Client: My target is the bacterial GTP pyrophosphokinase (p)ppGpp synthetase II, possibly just one domain: MYLFDSLKEVATQYLPESQIEALRQAYLIARDAHEGQTRSSGEPYIIHPIAVARILAEMRLDYETLMAALLHDVIEDTEVTKEDLDSRFGSTVAELVDGVSKLDKLKFRDRKEAQAENFRKMIMPWPMISA

My starting antibody Fv is: VH: EVQLVESGGGLVQPGGSLRLSCAASGYFLKTLLIHWVRQAPGKGLEWVGMISLNNGRTRFNPNFKDRFTISADTSKNTAYLQMNSLRAEDTAVYYCATDDLIIGILDYWGQGTLVTVSS VL: DIQMTQSPSSLSASVGDRVTITCKSSQSIISSKTGKNRLAWYQQKPGKAPKLLIYWALSLLSGVPSRFSGSGSGTDFTLTISSLQPEDFATYYCQQSYSDPWTFGQGTKVEIK

Here is the predicted structure of the unmutated complex.
């Protein structure tokens, strides 16, 4: 629960309480999906989805994007399908999780920034720089 | 907290029909996947099926799909079990319960509603 | 359908006894993707809905007393109560979620001797 607090701290600055509650429920599900899993460094695996979501929250992205960041490895790492995610979280979250899973197979020394960038690219409807 | 309240049980004659309701409240994401499980008096538990209150997708125990249907009214946060062509062996307490998604468990349960099929 | 067979169907025990309940599935219920056994144990008291105790065969739900433990893998599973307490007299069910339809064992009733 306290691991979620680092994300909540940023998200409460711009999201209503109902959306913070949705994020917390998504965090609990993601945590359970990674129960007993650790990174090669020995940390609980859930720390990385939280770090990705916090980066996106600093950019003030919507709560569905933050939920998708919390859940982004669930299709890869568990029995959960895109259809199951759609059933539980709706099509927006399911499409985002599925899309990120297909986009980035590259390994970086700091995966959290790469994963946040992939989410950012997926939700930006048009490059503002070209305008 | 999550609360599930079943209703609609009662006495019905063989061949009759009955619709059960499962009204859900509390954490909205936890209440979006609703299962129906029944238990005949003095017997074990039997999974009937499930529905997403989010998109209407169902999964069903094949033993029931010719006589029972599962539906939902998302505006009321309510799942329904429509039971047709009822038989004496359908006498049971009918529970609804929430799915945790990841683990494959039923984590929150209602108190059940009794259906008695008898002439 | 995956059949879940529990034994014994009932037992009588005294407070402080060690109780062992077995559950056998008609096929392996290990997920090839996660390596987890898709097996849960529930406790049910008369007139009440079932209550989850153990998931993935081995994992104790938070808030469940440590006298409860699960063991086994594949097709053969065991629920153990190390020192039976008065509140443990109930019926216990195993359940698989490996494939639809989800199925339960027929139950084991633990009665006071």
């Amino acid at each position: 629960m306290y691991l979620f607090d680092s994300l909540k701290e940023v998200a409460t600055q711009y999201l209503p309480e109902s959306q913070i509650e949705a994020l917390r429920q998504a965090y609990l599900i993601a945590r359970d999906a990674h129960e007993g899993q650790t990174r090669s460094s020995g940390e609980p695996y859930i720390i990385h989805p939280i770090a990705v979501a916090r980066i996106l929250a600093e950019m003030r992205l919507d709560y569905e994007t933050l939920m998708a960041a919390l859940l982004h490895d669930v299709i890869e790492d568990t029995e959960v399908t895109k259809e199951d995610l759609d059933s539980r979280f709706g099509s927006t979250v399911a499409e985002l999780v599925d899309g990120v899973s297909k986009l980035d197979k590259l390994k970086f020394r700091d995966r959290k920034e790469a994963q946040a960038e992939n989410f950012r690219k997926m939700i930006m409807p048009w490059p503002m720089i070209s305008a | 907290e999550v609360q599930l309240v079943e209703s609609g049980g009662g006495l019905v004659q063989p061949g009759g029909s009955l619709r059960l309701s499962c009204a859900a409240s509390g954490y909205f994401l936890k209440t979006l996947l609703i299962h129906w499980v029944r238990q005949a008096p003095g017997k074990g538990l039997e999974w009937v099926g499930m529905i997403s209150l989010n998109n209407g997708r169902t999964r069903f125990n094949p033993n029931f799909k010719d006589r029972f249907t599962i539906s939902a009214d998302t505006s009321k946060n309510t799942a329904y079990l429509q039971m047709n062509s009822l038989r004496a062996e359908d006498t049971a307490v009918y529970y609804c319960a929430t799915d945790d998604l990841i683990i494959g468990i039923l984590d929150y349960w209602g108190q059940g509603t009794l259906v008695t099929v008898s002439s | 359908d995956i059949q879940m067979t529990q034994s014994p169907s009932s037992l009588s025990a005294s407070v402080g006894d060690r109780v062992t309940i077995t559950c056998k599935s008609s096929q392996s219920i290990i997920s090839s993707k996660t390596g987890k056994n898709r097996l849960a144990w529930y406790q049910q008291k008369p007139g009440k809905a079932p209550k989850l105790l153990i998931y993935w065969a081995l994992s104790l739900l938070s808030g469940v007393p440590s006298r409860f433990s699960g063991s086994g893998s594949g097709t053969d599973f065991t629920l153990t109560i190390s020192s039976l307490q008065p509140e443990d007299f109930a019926t216990y069910y195993c359940q698989q979620s490996y494939s639809d339809p989800w199925t339960f064992g027929q139950g084991t009733k633990v009665e006071i001797k």

How does it sit?

Consultant: The structures, and whether each mutation helps, harms or preserves binding, are computed rather than measured. Numbering is sequential along each chain; H: and L: mark the antibody's heavy and light chains, and target residues have no prefix.

The Fv covers a mostly helical, acidic surface. CDR-H1 lies against Gln25 and Arg88, CDR-H2 hydrogen-bonds to Asp86 and Ser87, and CDR-H3 rests on Ile29, Asp32, Ala33 and Val80. The light chain meets the loop residues Glu35 and Glu79.

Client: Is complex formation favoured or disfavoured by H:Y27H/H:F28T/H:S52T?

Consultant: Strongly disfavoured, by prediction. Originally H:Tyr27 lies against Glu21 and Gln25, H:Phe28 grazes Gln25, and H:Ser52 hydrogen-bonds to the Ser87 backbone. The mutant cannot be placed reliably, and no single mutation can be blamed.

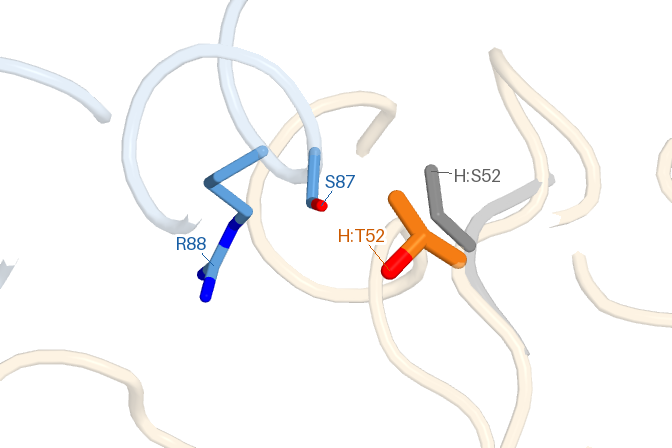
H:S52T overlaid on the earlier pose, with the old side chain gray, the new one orange, and target residues Ser87 and Arg88 blue. Dashes in these pictures mark polar contacts in a single prediction; the description keeps to bonds found in a majority of the models.

Client: Predict the consequence of H:Y27P/H:L32R/H:R57Y for target engagement.

Consultant: Probably much weaker engagement, with an uncertain pose. Tyrosine cannot keep H:Arg57's salt bridge to Asp84, proline removes H:Tyr27's aromatic ring, and H:Arg32 may bring positive charge near Arg88. Any could contribute.

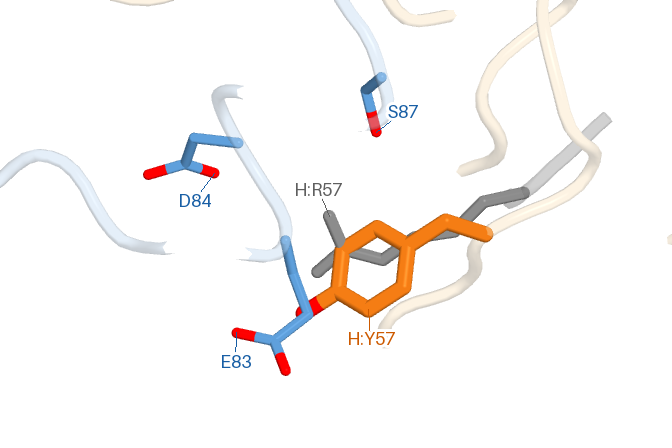
H:R57Y with Glu83, Asp84 and Ser87.

Client: What is the expected affinity change for H:F28S/H:N55R/L:W56R?

Consultant: A large predicted decrease. H:Asn55 originally hydrogen-bonds to Asp86, and L:Trp56 leans on Glu35. Arginines might seem suited to those acids, but no dependable arrangement emerges, and their effects cannot be separated from that of H:F28S.

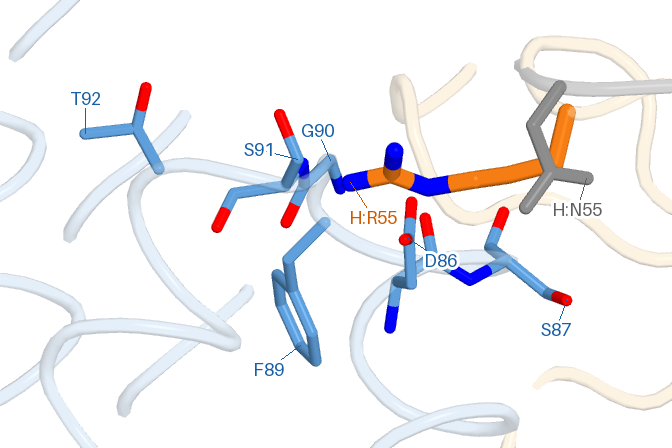
H:N55R overlaid on the earlier pose, near Asp86, Ser87 and Phe89.

Client: Does H:L101I favour or disfavour complex formation?

Consultant: It is predicted to disfavour it strongly. H:Leu101 nestles against Val80, Asp84 and Arg88. The mutant's contacts are uncertain, but isoleucine is just as large and branches nearer the backbone, suggesting that shape matters here.

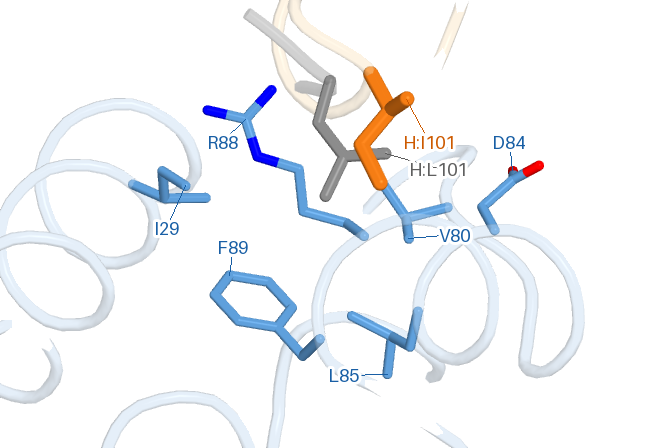
H:L101I among Ile29, Val80, Asp84 and Arg88.

Client: What should H:L29Y do to engagement?

Consultant: Probably weaken it greatly. H:Leu29 fits against Ala22, Gln25 and Phe89, while its backbone hydrogen-bonds to Gln25 and Arg88. Tyrosine may be too bulky, though there is no trustworthy pose to confirm that.

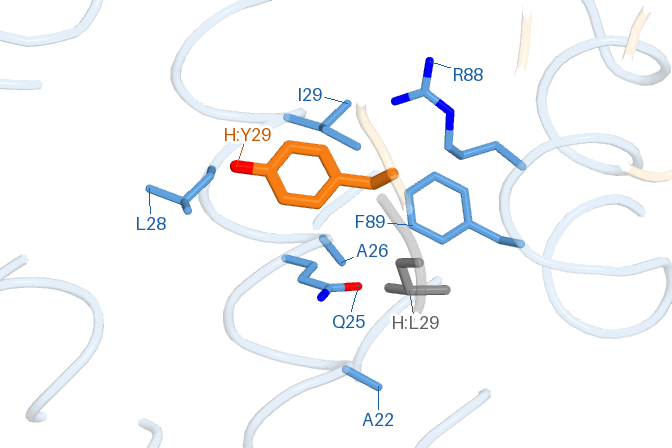
H:L29Y with Ala22, Gln25, Arg88 and Phe89.

Client: What affinity change is expected for H:F28N?

Consultant: A large computed decrease. H:Phe28 only brushes Gln25 and the mutant's placement is unresolved, so the contacts do not explain this.

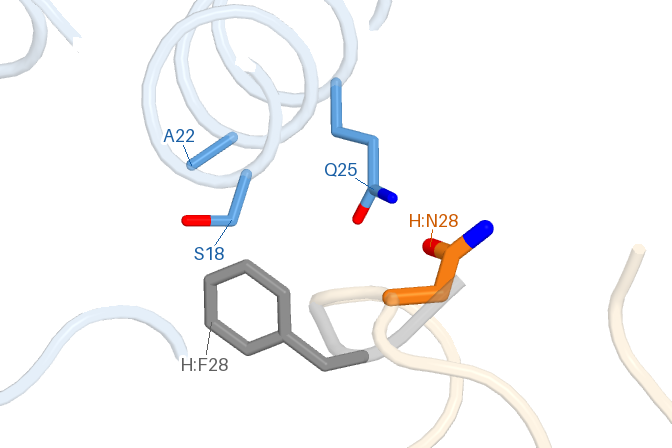
H:F28N overlaid on the earlier pose, beside Ser18, Ala22 and Gln25.

Client: Is complex formation favoured or disfavoured by H:D100N?

Consultant: Heavily disfavoured in the prediction, leaving no settled pose. H:Asp100 has only marginal contact with Ile29 and Arg88. Its charge might complement Arg88 or support the loop's shape, but that is inference.

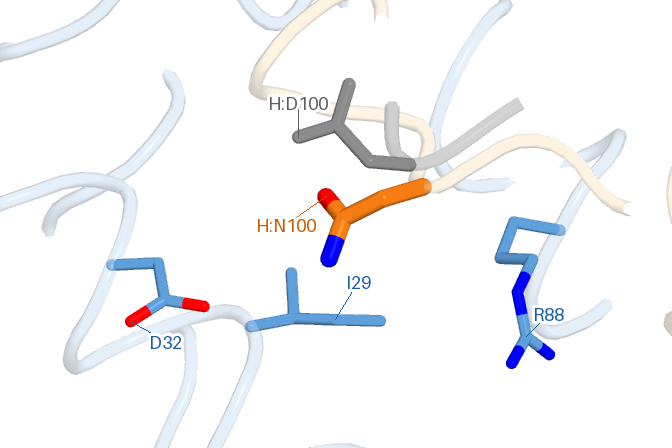
H:D100N with Ile29, Asp32 and Arg88.

Client: Predict engagement with H:Y27P alone.

Consultant: Probably much weaker. The new geometry is unclear, but proline removes the aromatic ring lying along Glu21 and Gln25 and constrains the backbone. Either could matter.

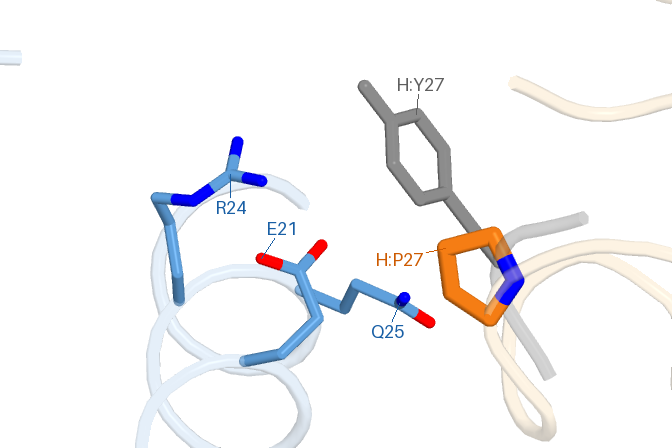
H:Y27P overlaid on the earlier pose, near Glu21, Arg24 and Gln25.

Client: What is the expected affinity change for L:R38H?

Consultant: A predicted decrease. L:Arg38 forms a salt bridge with Glu79, which a shorter, mostly neutral histidine is unlikely to keep, although the mutant's pose is doubtful. The starting design remains the running best.

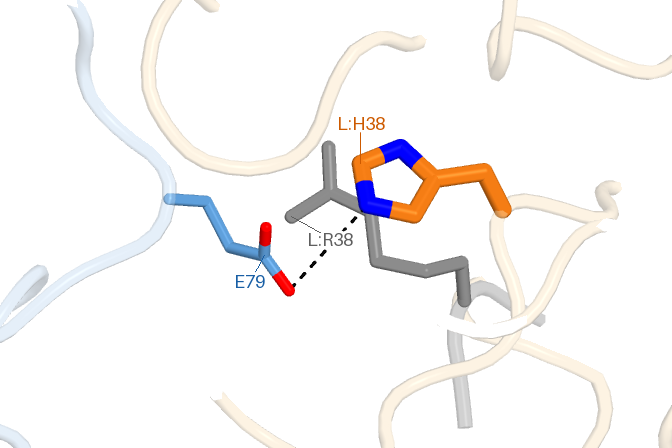
L:R38H beside Glu79.

Client: Does L:S31G favour or disfavour complex formation?

Consultant: It is predicted to favour it. L:Ser31's hydrogen bond to Glu79 goes, and glycine scarcely reaches that residue, but the backbones of L:Ser32, L:Lys33 and L:Thr34 all gain hydrogen bonds to it. Glycine plausibly lets the loop cradle the carboxylate. Elsewhere, H:Leu29 and H:Lys30 lose their backbone bonds to Gln25, and H:Leu29 leaves Phe89. This mutant becomes the running best.

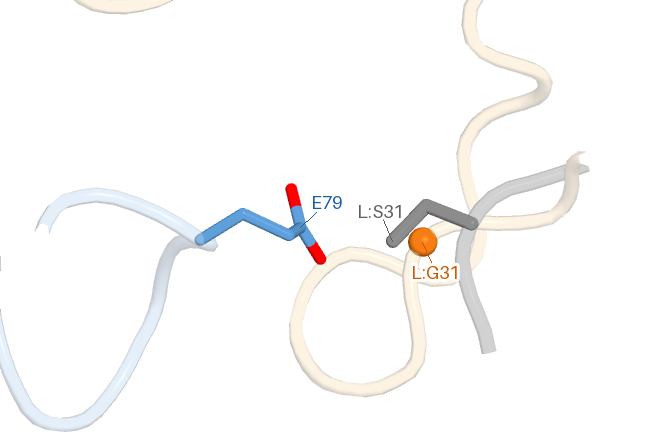
L:S31G beside Glu79.

Client: Predict the consequence of adding H:I103R.

Consultant: Probably stronger engagement. H:Ile103 simply rests against Asp32; arginine keeps that contact and adds salt bridges to Asp32 and Glu35. A close approach of like charges, H:Asp100 and Asp32, also disappears. Better charge matching is the likely reason, and the mutation is carried forward.

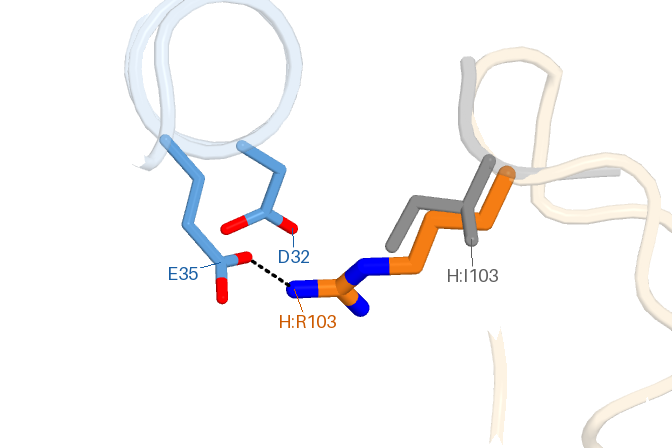
H:I103R with Asp32 and Glu35.

Client: What affinity change is expected for H:F28Y/H:L29A/H:I102L?

Consultant: A predicted increase. In the running best, H:Phe28 now lies against Ser18, Glu21 and Ala22, while H:Leu29 has no lasting contact. In the mutant, H:Tyr28 disengages, while H:Ala29 meets Gln25 and hydrogen-bonds through its backbone to Arg88. H:Leu102 keeps isoleucine's contact with Ala33 and trades Ile29 for Asp32 and Thr78. The small alanine may help seat CDR-H1, but the credit cannot be divided. All three are kept.

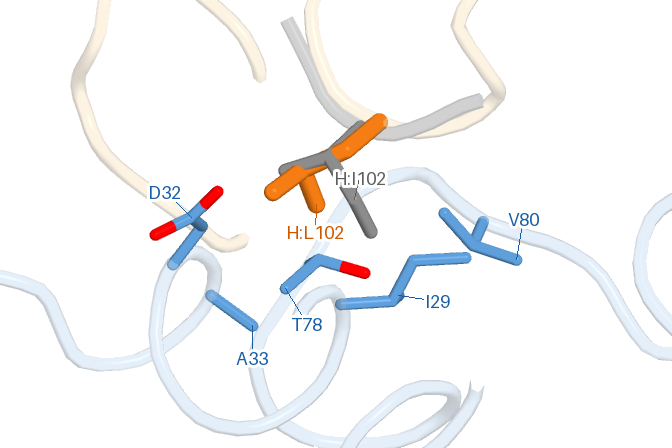
H:I102L among Ile29, Asp32, Ala33 and Thr78.

Client: Is complex formation favoured or disfavoured by H:A29S/H:L102D/L:Y55F?

Consultant: Strongly disfavoured, as modelled. H:Ser29 loses alanine's contacts, H:Asp102 only skims the patch leucine covers, and L:Phe55 loses tyrosine's faint contact with Glu35. The salt bridges from H:Arg103 to Glu35 and L:Arg38 to Glu79 also break, although H:Asn54 gains a hydrogen bond to the Asp86 backbone. Placing an acid beside Asp32 is a plausible cause, but it is not isolated here.

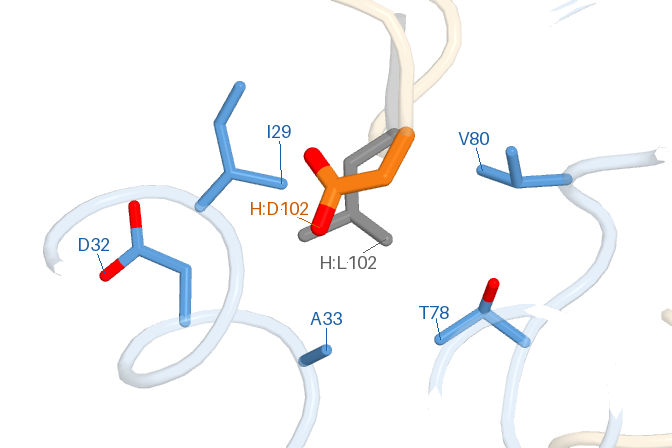
H:L102D among Asp32, Ala33, Thr78 and Val80.

Client: What should H:S52M/H:R57K/H:L102Y do to engagement?

Consultant: Probably weaken it greatly. Methionine lacks the hydroxyl H:Ser52 offers Ser87, lysine may not reproduce H:Arg57's current salt bridges to Glu83 and Asp86, and tyrosine may crowd H:Leu102's site. Without a reliable structure, these remain possibilities.

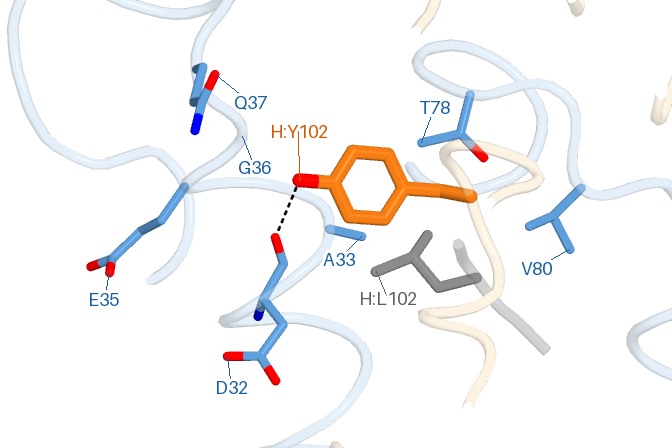
H:L102Y with Asp32, Ala33, Glu35 and Thr78.

Client: What is the expected affinity change for H:N54R?

Consultant: None to speak of is predicted. H:Asn54 hovers at the edge of the stretch from Asp86 to Gly90. Arginine settles against Ser87 and Phe89, and H:Asn55 gains contact with Ser87, but no salt bridge forms. The extra contact apparently adds little, and the running best stays.

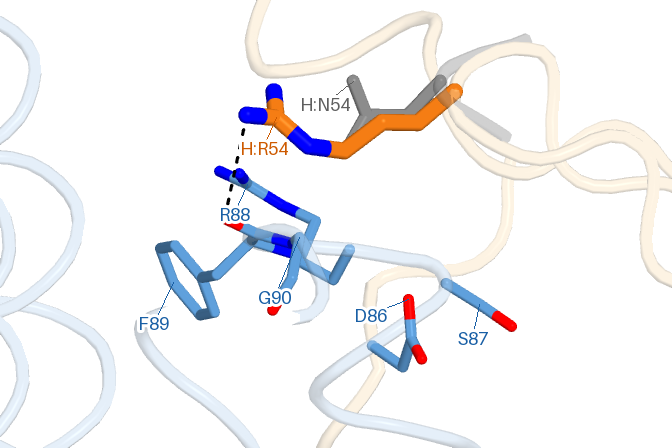
H:N54R with Asp86, Ser87 and Phe89.

Client: Does H:L33S favour or disfavour complex formation?

Consultant: It is predicted to disfavour it. H:Leu33 covers Ser87 and Arg88, whereas serine holds neither. H:Ala29 and H:Leu32 also lose their grip, despite new contacts from H:Tyr28, H:Asn54 and H:Asn55. The leucine seems to brace CDR-H1 against Arg88.

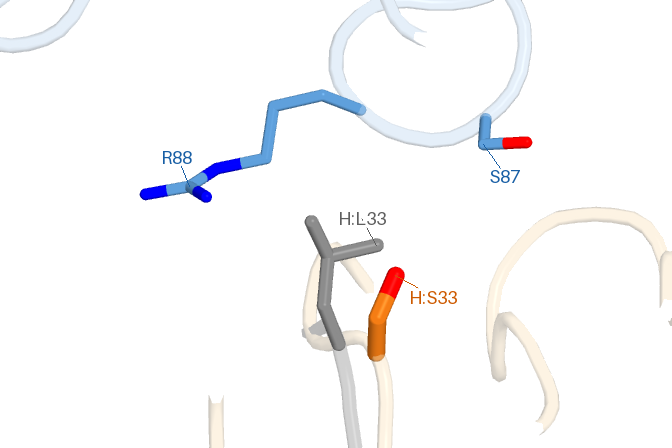
H:L33S beside Ser87 and Arg88.

Client: Which design is best overall?

Consultant: The one carrying H:F28Y/H:L29A/H:I102L/H:I103R/L:S31G. It is predicted to bind far better than the start, with a confidently modelled interface.

Its sequence is: VH: EVQLVESGGGLVQPGGSLRLSCAASGYYAKTLLIHWVRQAPGKGLEWVGMISLNNGRTRFNPNFKDRFTISADTSKNTAYLQMNSLRAEDTAVYYCATDDLLRGILDYWGQGTLVTVSS VL: DIQMTQSPSSLSASVGDRVTITCKSSQSIIGSKTGKNRLAWYQQKPGKAPKLLIYWALSLLSGVPSRFSGSGSGTDFTLTISSLQPEDFATYYCQQSYSDPWTFGQGTKVEIK

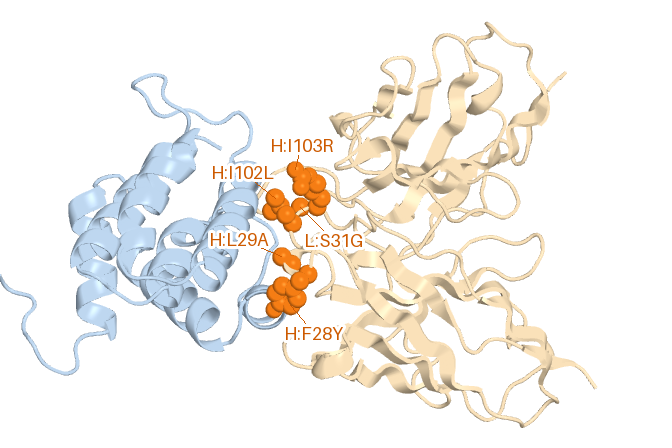
The whole final complex, with the target pale blue, the binder pale orange, and side chains that differ from the start as orange spheres.

Client: What does this target want from a binder?

Consultant: The predictions favour well-placed partners for its acids: H:Arg103 for Asp32 and Glu35, L:Arg38 for Glu79, and L:Gly31, which appears to let the neighbouring backbone bond to Glu79 too. Arginine does not help everywhere, as H:N54R shows.

Around Arg88, they favour the nonpolar side chains of H:Leu33 and H:Leu101, and beside Glu21 and Gln25, the ring of H:Tyr27. Small H:Ala29, aliphatic H:Leu102 and the polar contacts of H:Ser52, H:Asn55 and H:Arg57 also belong to the preferred interface, though their support comes from combined mutations.

They argue against proline at H:27, tyrosine at H:29, serine at H:33, isoleucine at H:101, histidine at L:38 and, less certainly, an acid or bulky ring at H:102. They also favour keeping H:Asp100 and an aromatic residue at H:28, since even a position with little target contact can be costly to change.